The target is a histidine kinase from Flavobacteriaceae, and the sequence used here may be only one domain of it: MEHVVDLAYLNDISGGNELVRNKFLQVVKVEFPQEKAAYFDLMKSKKNKEAAELVHKIKNKFGILGLNNGYQIAVDYEEGLKVEDYSLKTNFETVLTVVSNYIQKI
The binder is a nanobody, numbered sequentially along the chain shown rather than by an antibody scheme, and its starting sequence is: QVQLQESGGGLVQAGGSLRLSCAASGRTSIIDAMGWFRQAPGKEREFVATIILFSGKTYYTDSVKGRFTISRDNAKNTVYLQMNSLKPDDTAVYYCAALLLPVSDPSDPRDYDYWGQGTQVTVSS

In silico complex, binder last:
């Protein structure tokens, strides 16, 4: 499944205002690396409930970046973590890589 | 690197009014919305109201609609919660919170990035 960043949604909620859009992109660029690192730390410590809460927060960034399939993966993975279902872990972590690569370019 | 400071809590008779303030400091230019949550003893933190700082659009939980008004003063980086017609059920610690990115439903406390220390509101019967 391909994951491609699409800023159409972010542009729309920014009202076409480039400064507002860039503010939101800067928030993503600053916050996401810390959230990604925290996610891996929580998973290493097997703190599934805390990891699910962080996945919840991370998925909002997927939505902002138009990663709609990735957003749905995160919704399902969040629920899976609460019951120790890791079947979507690799799929979710693939989307994390897509975001990491994207924010390096901006 | 945002700090939030609530003020305006206190003791009030049922039917009375209070006005809460929340002043934001630090890197306030990154805040999308500010809002209020409350927590009564033995209960989970509950959404009260949020205002989108850019547009002024407001959101309220049903139990406070018509009685509470959230407003903003962007020049002061401050939001206010005017609480009228207070009821004993409104008794709680009220927390200010800041949201950095837009969300479709601002009622989920997990999406808020910064929190104040809380201010007590007590409504006596």
């Amino acid at each position: 499944m391909e994951h491609v960043v699409d800023l159409a949604y972010l542009n729309d909620i920014s009202g076409g205002n480039e400064l507002v859009r860039n503010k939101f992109l800067q928030v993503v660029k600053v916050e996401f690396p810390q959230e990604k690192a925290a996610y891996f730390d929580l998973m290493k410590s097997k703190k599934n409930k805390e990891a699910a809460e962080l996945v919840h927060k991370i998925k909002n960034k997927f939505g902002i970046l138009g990663l709609n399939n990735g957003y749905q993966i995160a919704v399902d993975y969040e629920e899976g973590l609460k019951v120790e279902d890791y079947s979507l872990k690799t799929n979710f972590e693939t989307v994390l890589t897509v975001v990491s690569n994207y924010i390096q370019k901006i | 690197q945002v700090q939030l400071q609530e003020s305006g809590g206190g003791l009030v008779q049922a039917g009375g009014s209070l006005r809460l303030s929340c002043a934001a400091s630090g890197r306030t230019s990154i805040i999308d919305a500010m809002g209020w949550f409350r927590q009564a003893p033995g209960k989970e933190r509950e959404f009260v109201a949020t205002i989108i700082l850019f547009s002024g659009k407001t959101y309220y939980t049903d139990s406070v609609k018509g009685r509470f008004t959230i407003s903003r003063d962007n020049a002061k980086n401050t939001v206010y919660l005017q609480m009228n017609s207070l009821k004993p059920d409104d008794t709680a610690v009220y927390y200010c919170a800041a949201l950095l990115l837009p969300v479709s439903d601002p009622s989920d406390p997990r999406d808020y990035d910064y929190w104040g220390q809380g201010t007590q509101v007590t409504v006596s019967s």
Every structure and ranking below is computed; they reflect how good the interface is predicted to be, and no experiment stands behind them.

The first variant is V103A/D108N, with both substitutions in CDR3, the binder's third variable loop. In the starting design, V103 makes only a slight contact with the target's N60, while D108 hydrogen-bonds to the target's H56. The variant ranks worse than the starting design, which stays as the parent sequence. The model settles on no reliable placement for it, so there are no new contacts to read. Asparagine can still hydrogen-bond but lacks aspartate's negative charge, which may matter beside H56; alanine's smaller size could equally be involved, and the pair can't be separated.

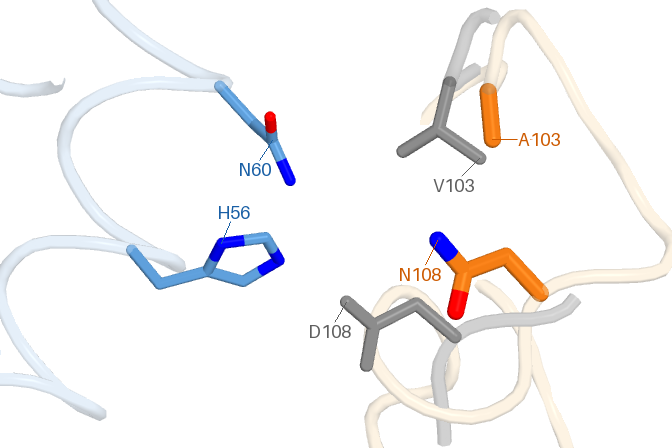
Close-up of V103A/D108N beside target residues H56 and N60, with the old side chains in gray, the new ones in orange and the target's residues in blue. These views use one predicted model apiece and draw its polar contacts as dashes; a bond that most other predictions lack is treated as absent in the text.

V103Y/R110Q returns to V103 and adds a change further along CDR3. R110 hydrogen-bonds to H56, lies against it, and forms a salt bridge with the target's E78, although the target's K82, also positive, is close by. This variant too ranks worse, and the parent sequence is unchanged. Its pose is unreliable, so the new contacts are unknown. Glutamine has no charge with which to keep the salt bridge, but tyrosine is also far bulkier than valine, and either change could be responsible.

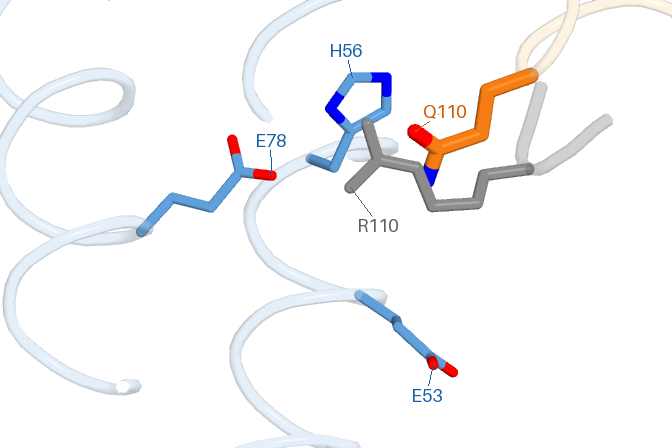
Close-up of R110Q, with target residues E53, H56 and E78.

P102I is a single substitution near the middle of CDR3. P102 rests against the target's I13, F24 and I64, a hydrophobic patch. The change is predicted to be harmless, ranking about level with the parent sequence, and it isn't carried forward. I102 still touches I13 and F24 but not I64. The pose shifts as well: binder K57 gains a salt bridge with the target's D12 and V103 gains contacts with Y9 and N60, while L100 and L101 lose some of theirs. Swapping one hydrophobic residue for another probably helps explain the small effect.

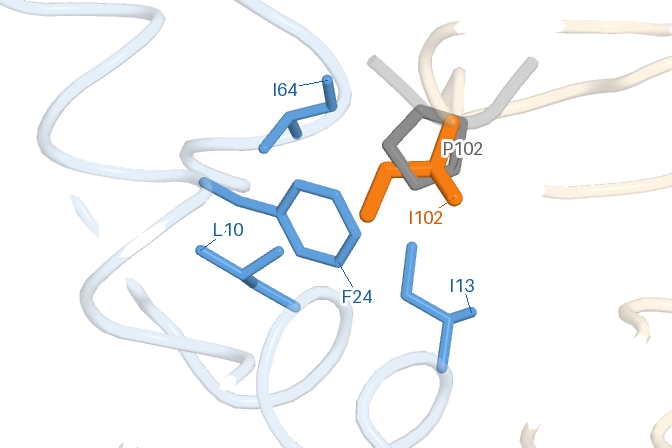
Close-up of P102I, with target residues L10, I13, F24 and I64.

S104I lies two positions along the same loop. S104 has no lasting contact with the target. This variant ranks far better, and it becomes the new parent sequence. I104 settles against the target's Y9, G63 and Y71. The pose shifts, bringing I52 onto I13 and F54 onto S14 and F24, at the cost of contacts from L100, L101 and P102. The likely reason is that isoleucine offers a hydrophobic surface to the two tyrosines where serine was small and polar.

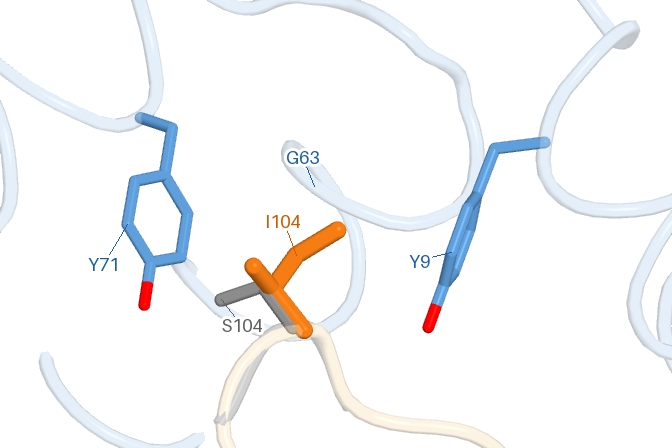
Close-up of S104I, with the old binder laid onto the new pose and target residues Y9, G63 and Y71 drawn.

F54Y moves to CDR2, the second variable loop. F54 touches the target's S14, V20 and F24. Adding the hydroxyl group makes no clear difference to the ranking, and the parent sequence keeps F54. Y54 holds all three contacts and adds a hydrogen bond to the target's K23. The aromatic ring is kept, which fits a neutral result, though the extra hydrogen bond brings no visible gain.

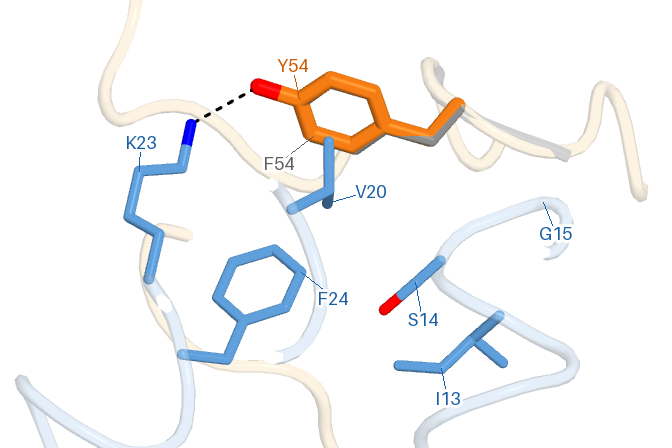
Close-up of F54Y, with target residues I13, S14, G15, V20, K23 and F24.

D32F/F54Y/L101I/R110T spans all three variable loops. D32, in CDR1, lies against F24; F54 has the contacts just described; L101 touches F24, V27, K61 and I64; and R110 still has its hydrogen bond to H56 and salt bridge with E78. Together the four substitutions rank better, and all are carried into the new parent sequence. F32 reaches I13 as well as F24, and Y54 again bonds to K23. I101 keeps only slight contacts with V27 and E31 of the target, and T110 little more than a touch on H56. P102 regains I64, while D111 loses a hydrogen bond to N60. An aromatic ring in place of a charge beside I13 and F24 is a plausible source of the gain, but the group doesn't isolate it.

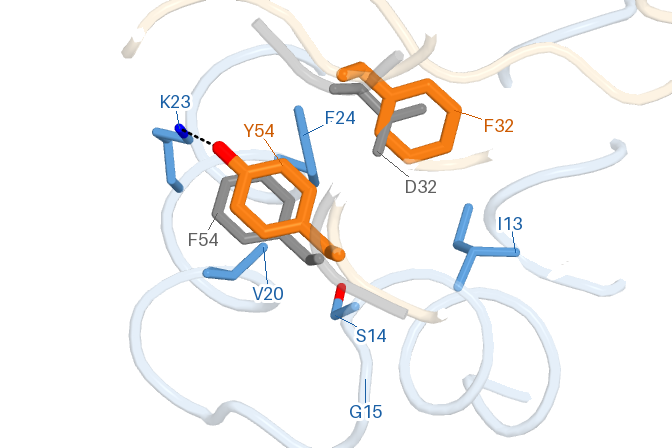
Close-up of D32F and F54Y, with target residues I13, S14, G15, V20, K23 and F24.

K57R/V103F/I104G/D105N changes one CDR2 residue and three neighbors in CDR3. In the parent sequence K57 pairs with D12, V103 makes a backbone hydrogen bond to Y9 and lies on N60, I104 covers Y9, G63 and Y71 and makes a backbone hydrogen bond to N60, and D105 just reaches Y71. The combination is predicted to be strongly harmful, ranking far worse, so the parent sequence stands. R57 keeps the salt bridge. F103 takes over the surface around Y9, G63, I64 and Y71, while G104 and N105 have no lasting contact. Y54 and S55 also lose contacts with S14 and I13. Glycine has no side chain to fill the place of I104, yet F103 covers much of the same surface, so the contacts only partly explain so large a drop.

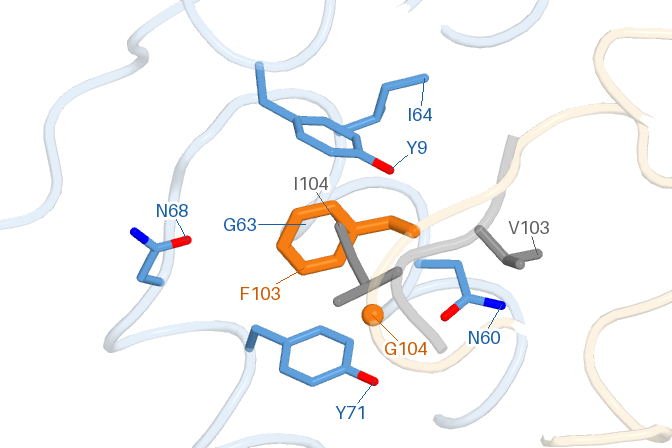
Close-up of V103F and I104G, with target residues Y9, N60, G63, I64, N68 and Y71.

V103Q/I104N replaces the same two hydrophobic neighbors, whose contacts are those just given, with polar amides. It ranks far worse, and the parent sequence is retained. The modelled placement can't be trusted, so no new contacts can be described. A polar side chain is likely to suit the surface formed by Y9, G63 and Y71 less well than isoleucine does, though the share due to V103Q is unknown.

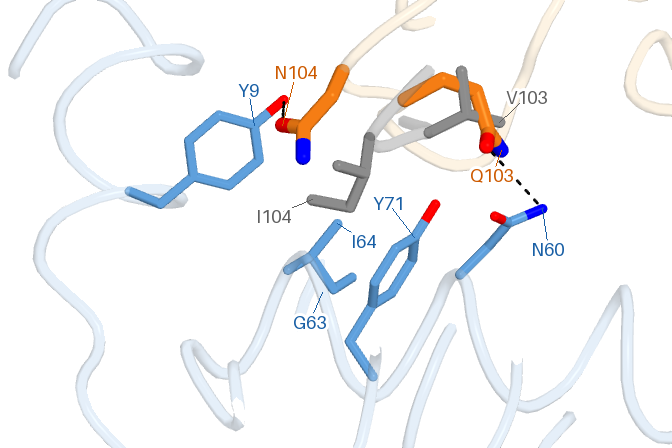
Close-up of V103Q/I104N, with target residues Y9, N60, G63, I64 and Y71.

I52V/Y54S/V103H/I104G joins two CDR2 substitutions to two in CDR3. I52 touches I13; Y54 covers S14, V20 and F24 and bonds to K23; V103 and I104 hold the Y9, N60, G63 and Y71 region. Again the ranking falls a long way, and the parent sequence is kept. No dependable pose emerges. Serine and glycine are much smaller than the residues they replace, so lost hydrophobic contact is a reasonable inference, but four changes at once hide which matters most.

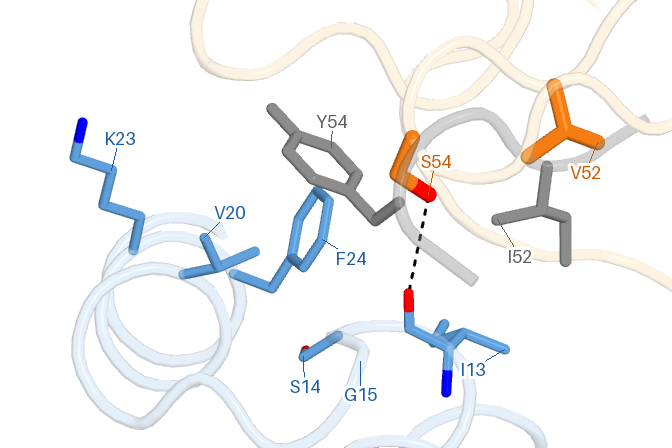
Close-up of I52V and Y54S, with target residues I13, S14, G15, V20, K23 and F24.

D111E, late in CDR3, lengthens an acidic side chain while keeping its charge. D111 hydrogen-bonds to H56 and lies against it. The variant ranks worse, leaving the parent sequence as it was. E111 keeps the bond to H56 and even gains one to N60, so the contacts don't explain the loss. The extra length may fit less comfortably here, but that is only a guess.

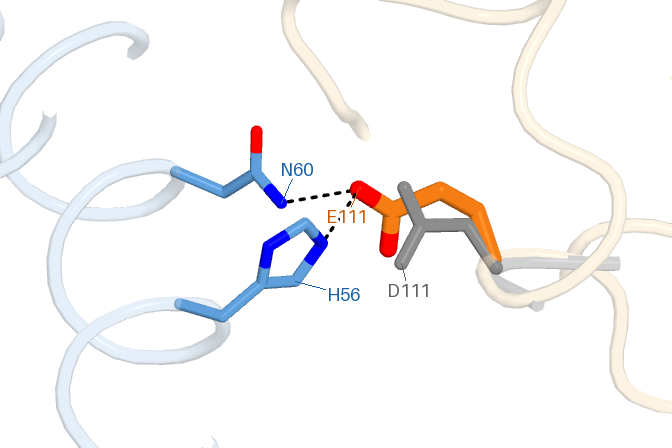
Close-up of D111E, with target residues H56 and N60.

P102K puts a long, positively charged side chain where P102 meets I13, F24 and I64. The substitution is predicted to be harmful by a wide margin, and the parent sequence remains. The model gives no reliable pose. Because this is a single change, the drop belongs to it, and the likely reason is that a charge is poorly suited to a hydrophobic patch.

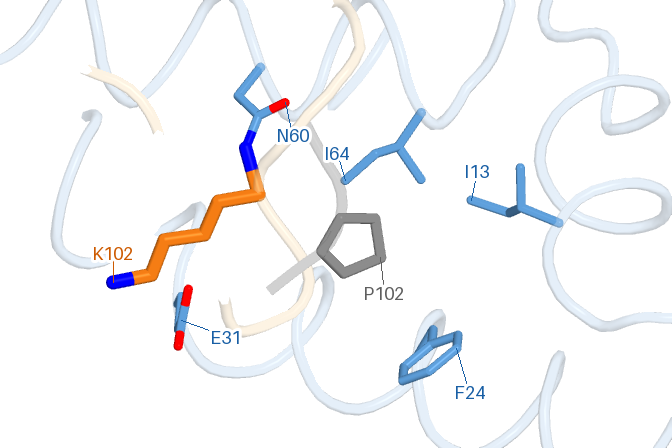
Close-up of P102K, with target residues I13, F24, E31, N60 and I64.

I101L/V103I exchanges hydrophobic residues for others of similar character. I101 has slight contacts with V27 and E31, and V103 has its backbone hydrogen bond to Y9 and its contact with N60. The pair ranks worse, so neither substitution is carried forward. L101 lies more firmly on V27, and I103 keeps everything V103 had. Nothing in these contacts accounts for the result.

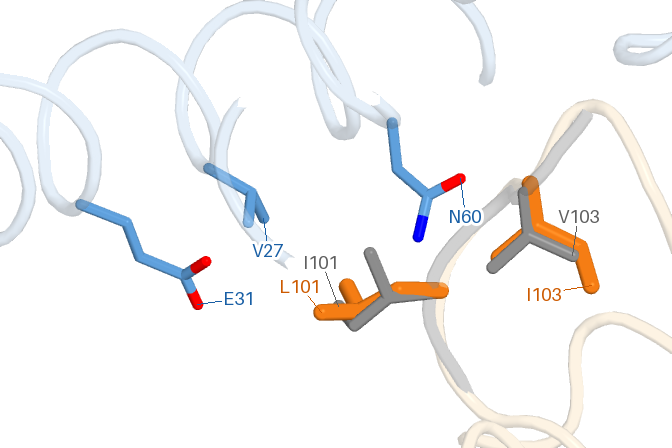
Close-up of I101L/V103I, with target residues V27, E31 and N60.

I52L/P102R combines a conservative CDR2 substitution with another positive charge at position 102. I52 touches I13, and P102 touches I13, F24 and I64. The variant ranks far worse than the parent sequence, which is kept. Its pose is unreliable. Arginine's charge beside hydrophobic residues is the likelier problem, in line with P102K, but I52L has not been tested apart from it.

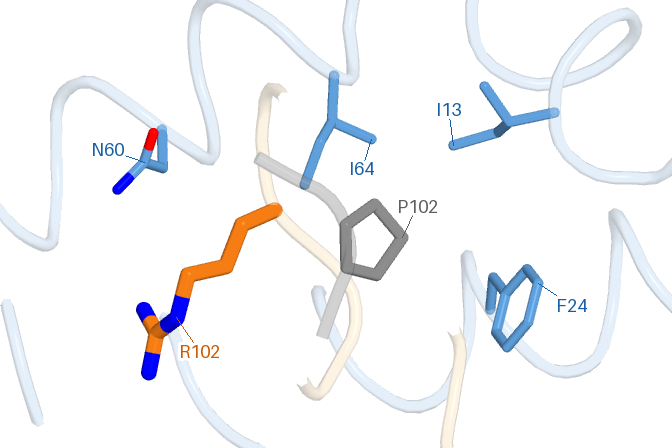
Close-up of P102R, with target residues I13, F24, N60 and I64.

I52D/S55I alters two nearby CDR2 positions, both of which touch I13 in the parent sequence. One loses a hydrophobic side chain and the other gains one. The pair ranks better and becomes the new parent sequence. D52 has no lasting contact, while I55 stays on I13. Elsewhere, I101 gains I64, P102 gains Y9 and D111 recovers its hydrogen bond to N60, though Y54 loses S14. Isoleucine is a better chemical match than serine for I13, which may outweigh the contact lost at position 52; the pair doesn't show what each change contributes.

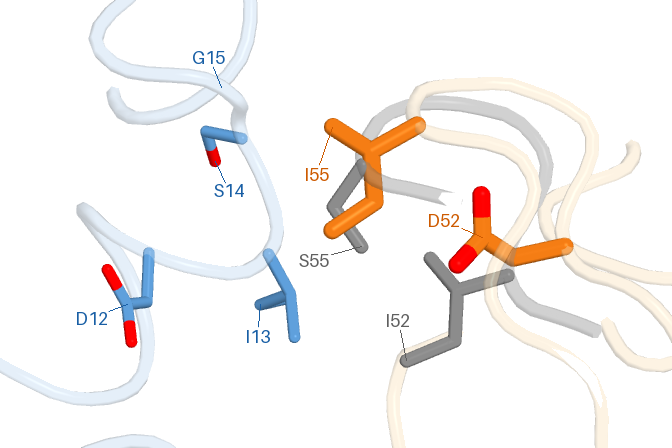
Close-up of I52D/S55I, with target residues D12, I13, S14 and G15.

D108W/D111E changes two acidic residues in CDR3. D108 lies against H56, and D111 hydrogen-bonds to H56 and N60. The pair is predicted to be very harmful, and the parent sequence is unchanged. W108 still touches H56, and E111 keeps only its bond to H56. P102 and I104 gain backbone hydrogen bonds to N60, but P102 loses I64. Tryptophan is much larger than aspartate and uncharged, which may be disruptive; the contacts alone don't account for so large a fall.

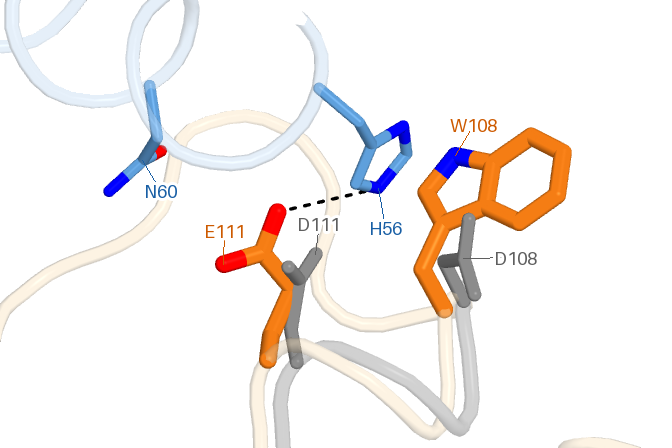
Close-up of D108W/D111E, with target residues H56 and N60.

Y54D/I101L/I104M/D111L touches four interface positions. Y54 covers V20 and F24 and bonds to K23; I101 meets V27 and I64; I104 meets Y9, G63 and Y71; and D111 bonds to H56 and N60. The variant ranks far worse, and the parent sequence stays. D54 keeps only V20, and M104 loses Y9 while making a backbone hydrogen bond to N60. L101 actually gains contacts, with F24 and V28. L111 merely rests on N60, since leucine's side chain can't hydrogen-bond. I55 and P102 also lose contacts with I13 and I64, and binder D113 comes near E31, another negative charge. Several losses coincide, so none can be singled out.

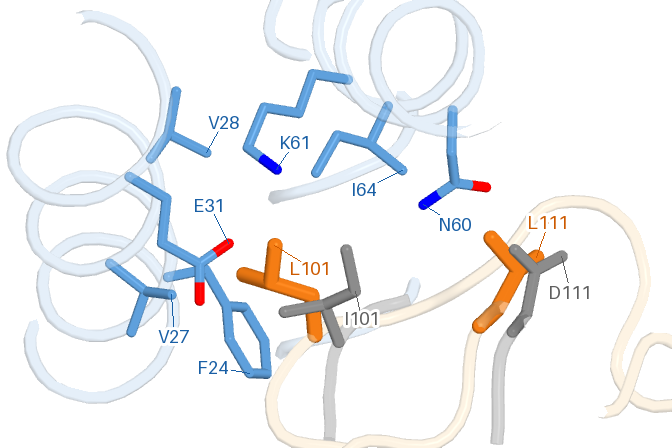
Close-up of I101L and D111L, with target residues F24, V27, V28, E31, N60, K61 and I64.

S29T/P102Y/I104T/D105V runs from CDR1 to CDR3. S29 makes a backbone hydrogen bond to K23, P102 touches Y9, I13, F24 and I64, I104 has its usual three contacts, and D105 grazes Y71. The result ranks far worse, and the parent sequence is kept. No trustworthy pose is available. Threonine is smaller and more polar than isoleucine, which probably weakens the fit against Y9 and Y71, but the other three changes may contribute.

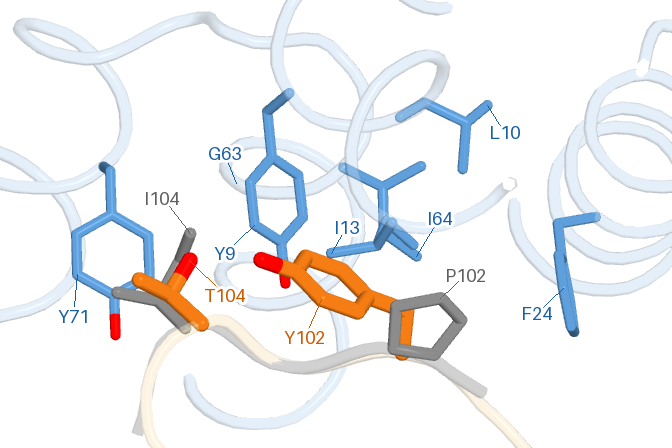
Close-up of P102Y and I104T, with the variant laid onto the earlier design's pose and target residues Y9, L10, I13, F24, G63, I64 and Y71 drawn.

F32L, in CDR1, trades an aromatic side chain for a smaller hydrophobic one. F32 lies against I13 and F24. This single substitution ranks far worse, and the parent sequence is not replaced. L32 keeps F24 but loses I13; I101 also loses I64 and P102 loses Y9, while T110 gains a hydrogen bond to H56. Leucine is still hydrophobic, so the missing size and aromatic ring are the likely reason.

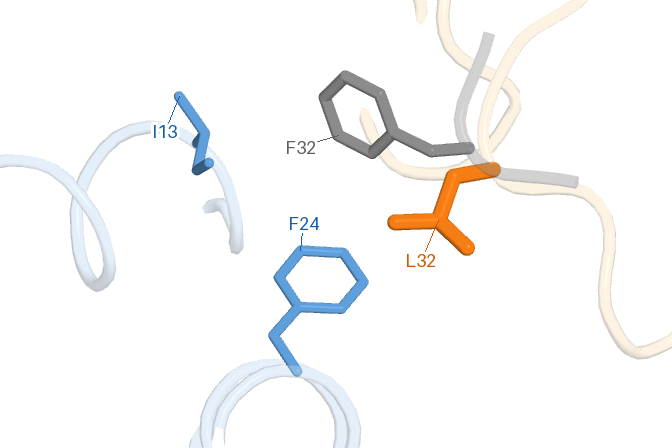
Close-up of F32L, with target residues I13 and F24.

The best design overall is therefore the one carrying S104I, D32F, F54Y, L101I, R110T, I52D and S55I, and it ranks far better than the starting design: QVQLQESGGGLVQAGGSLRLSCAASGRTSIIFAMGWFRQAPGKEREFVATIDLYIGKTYYTDSVKGRFTISRDNAKNTVYLQMNSLKPDDTAVYYCAALLIPVIDPSDPTDYDYWGQGTQVTVSS

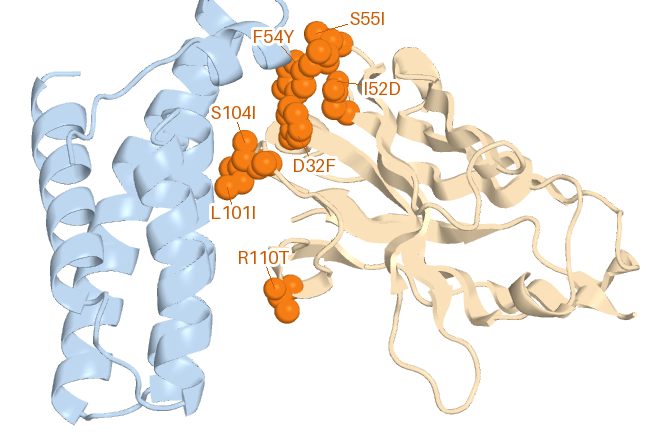
The whole final complex, with the target in pale blue, the binder in pale orange and the side chains that differ from the start shown as orange spheres.

The predictions favor a binder that covers this target's hydrophobic surface closely and places a few polar contacts at its edge. The clearest position is 104, where isoleucine against Y9, G63 and Y71 brings a large gain by itself; glycine, asparagine, threonine and methionine appear only in variants that rank far worse, always with other changes. Position 102 wants a compact, uncharged residue against I13, F24 and I64. Proline serves well, isoleucine was neutral in the starting design, and lysine alone is strongly harmful.

At position 32, phenylalanine is favored over leucine for I13 and F24. At 54, phenylalanine and tyrosine rank alike, so an aromatic ring seems to suit V20 and F24, with the bond to K23 an unproven extra. Isoleucine at 55 suits I13, but its benefit was seen only together with I52D. Valine at 103 is best left alone, since every variant that changes it ranks worse, though none tests it singly. Isoleucine at 101 is a weaker preference, known only from combinations.

Near H56 and N60, aspartate at 111 is favored, and even glutamate costs something. Aspartate at 108 also looks worth keeping, on less certain evidence. The salt bridge from R110 to E78 appears dispensable, because a better-ranked group gives it up. What the predictions most clearly advise against is a positive charge at 102 or a smaller side chain at 32; polar or missing side chains at 104 are a probable third.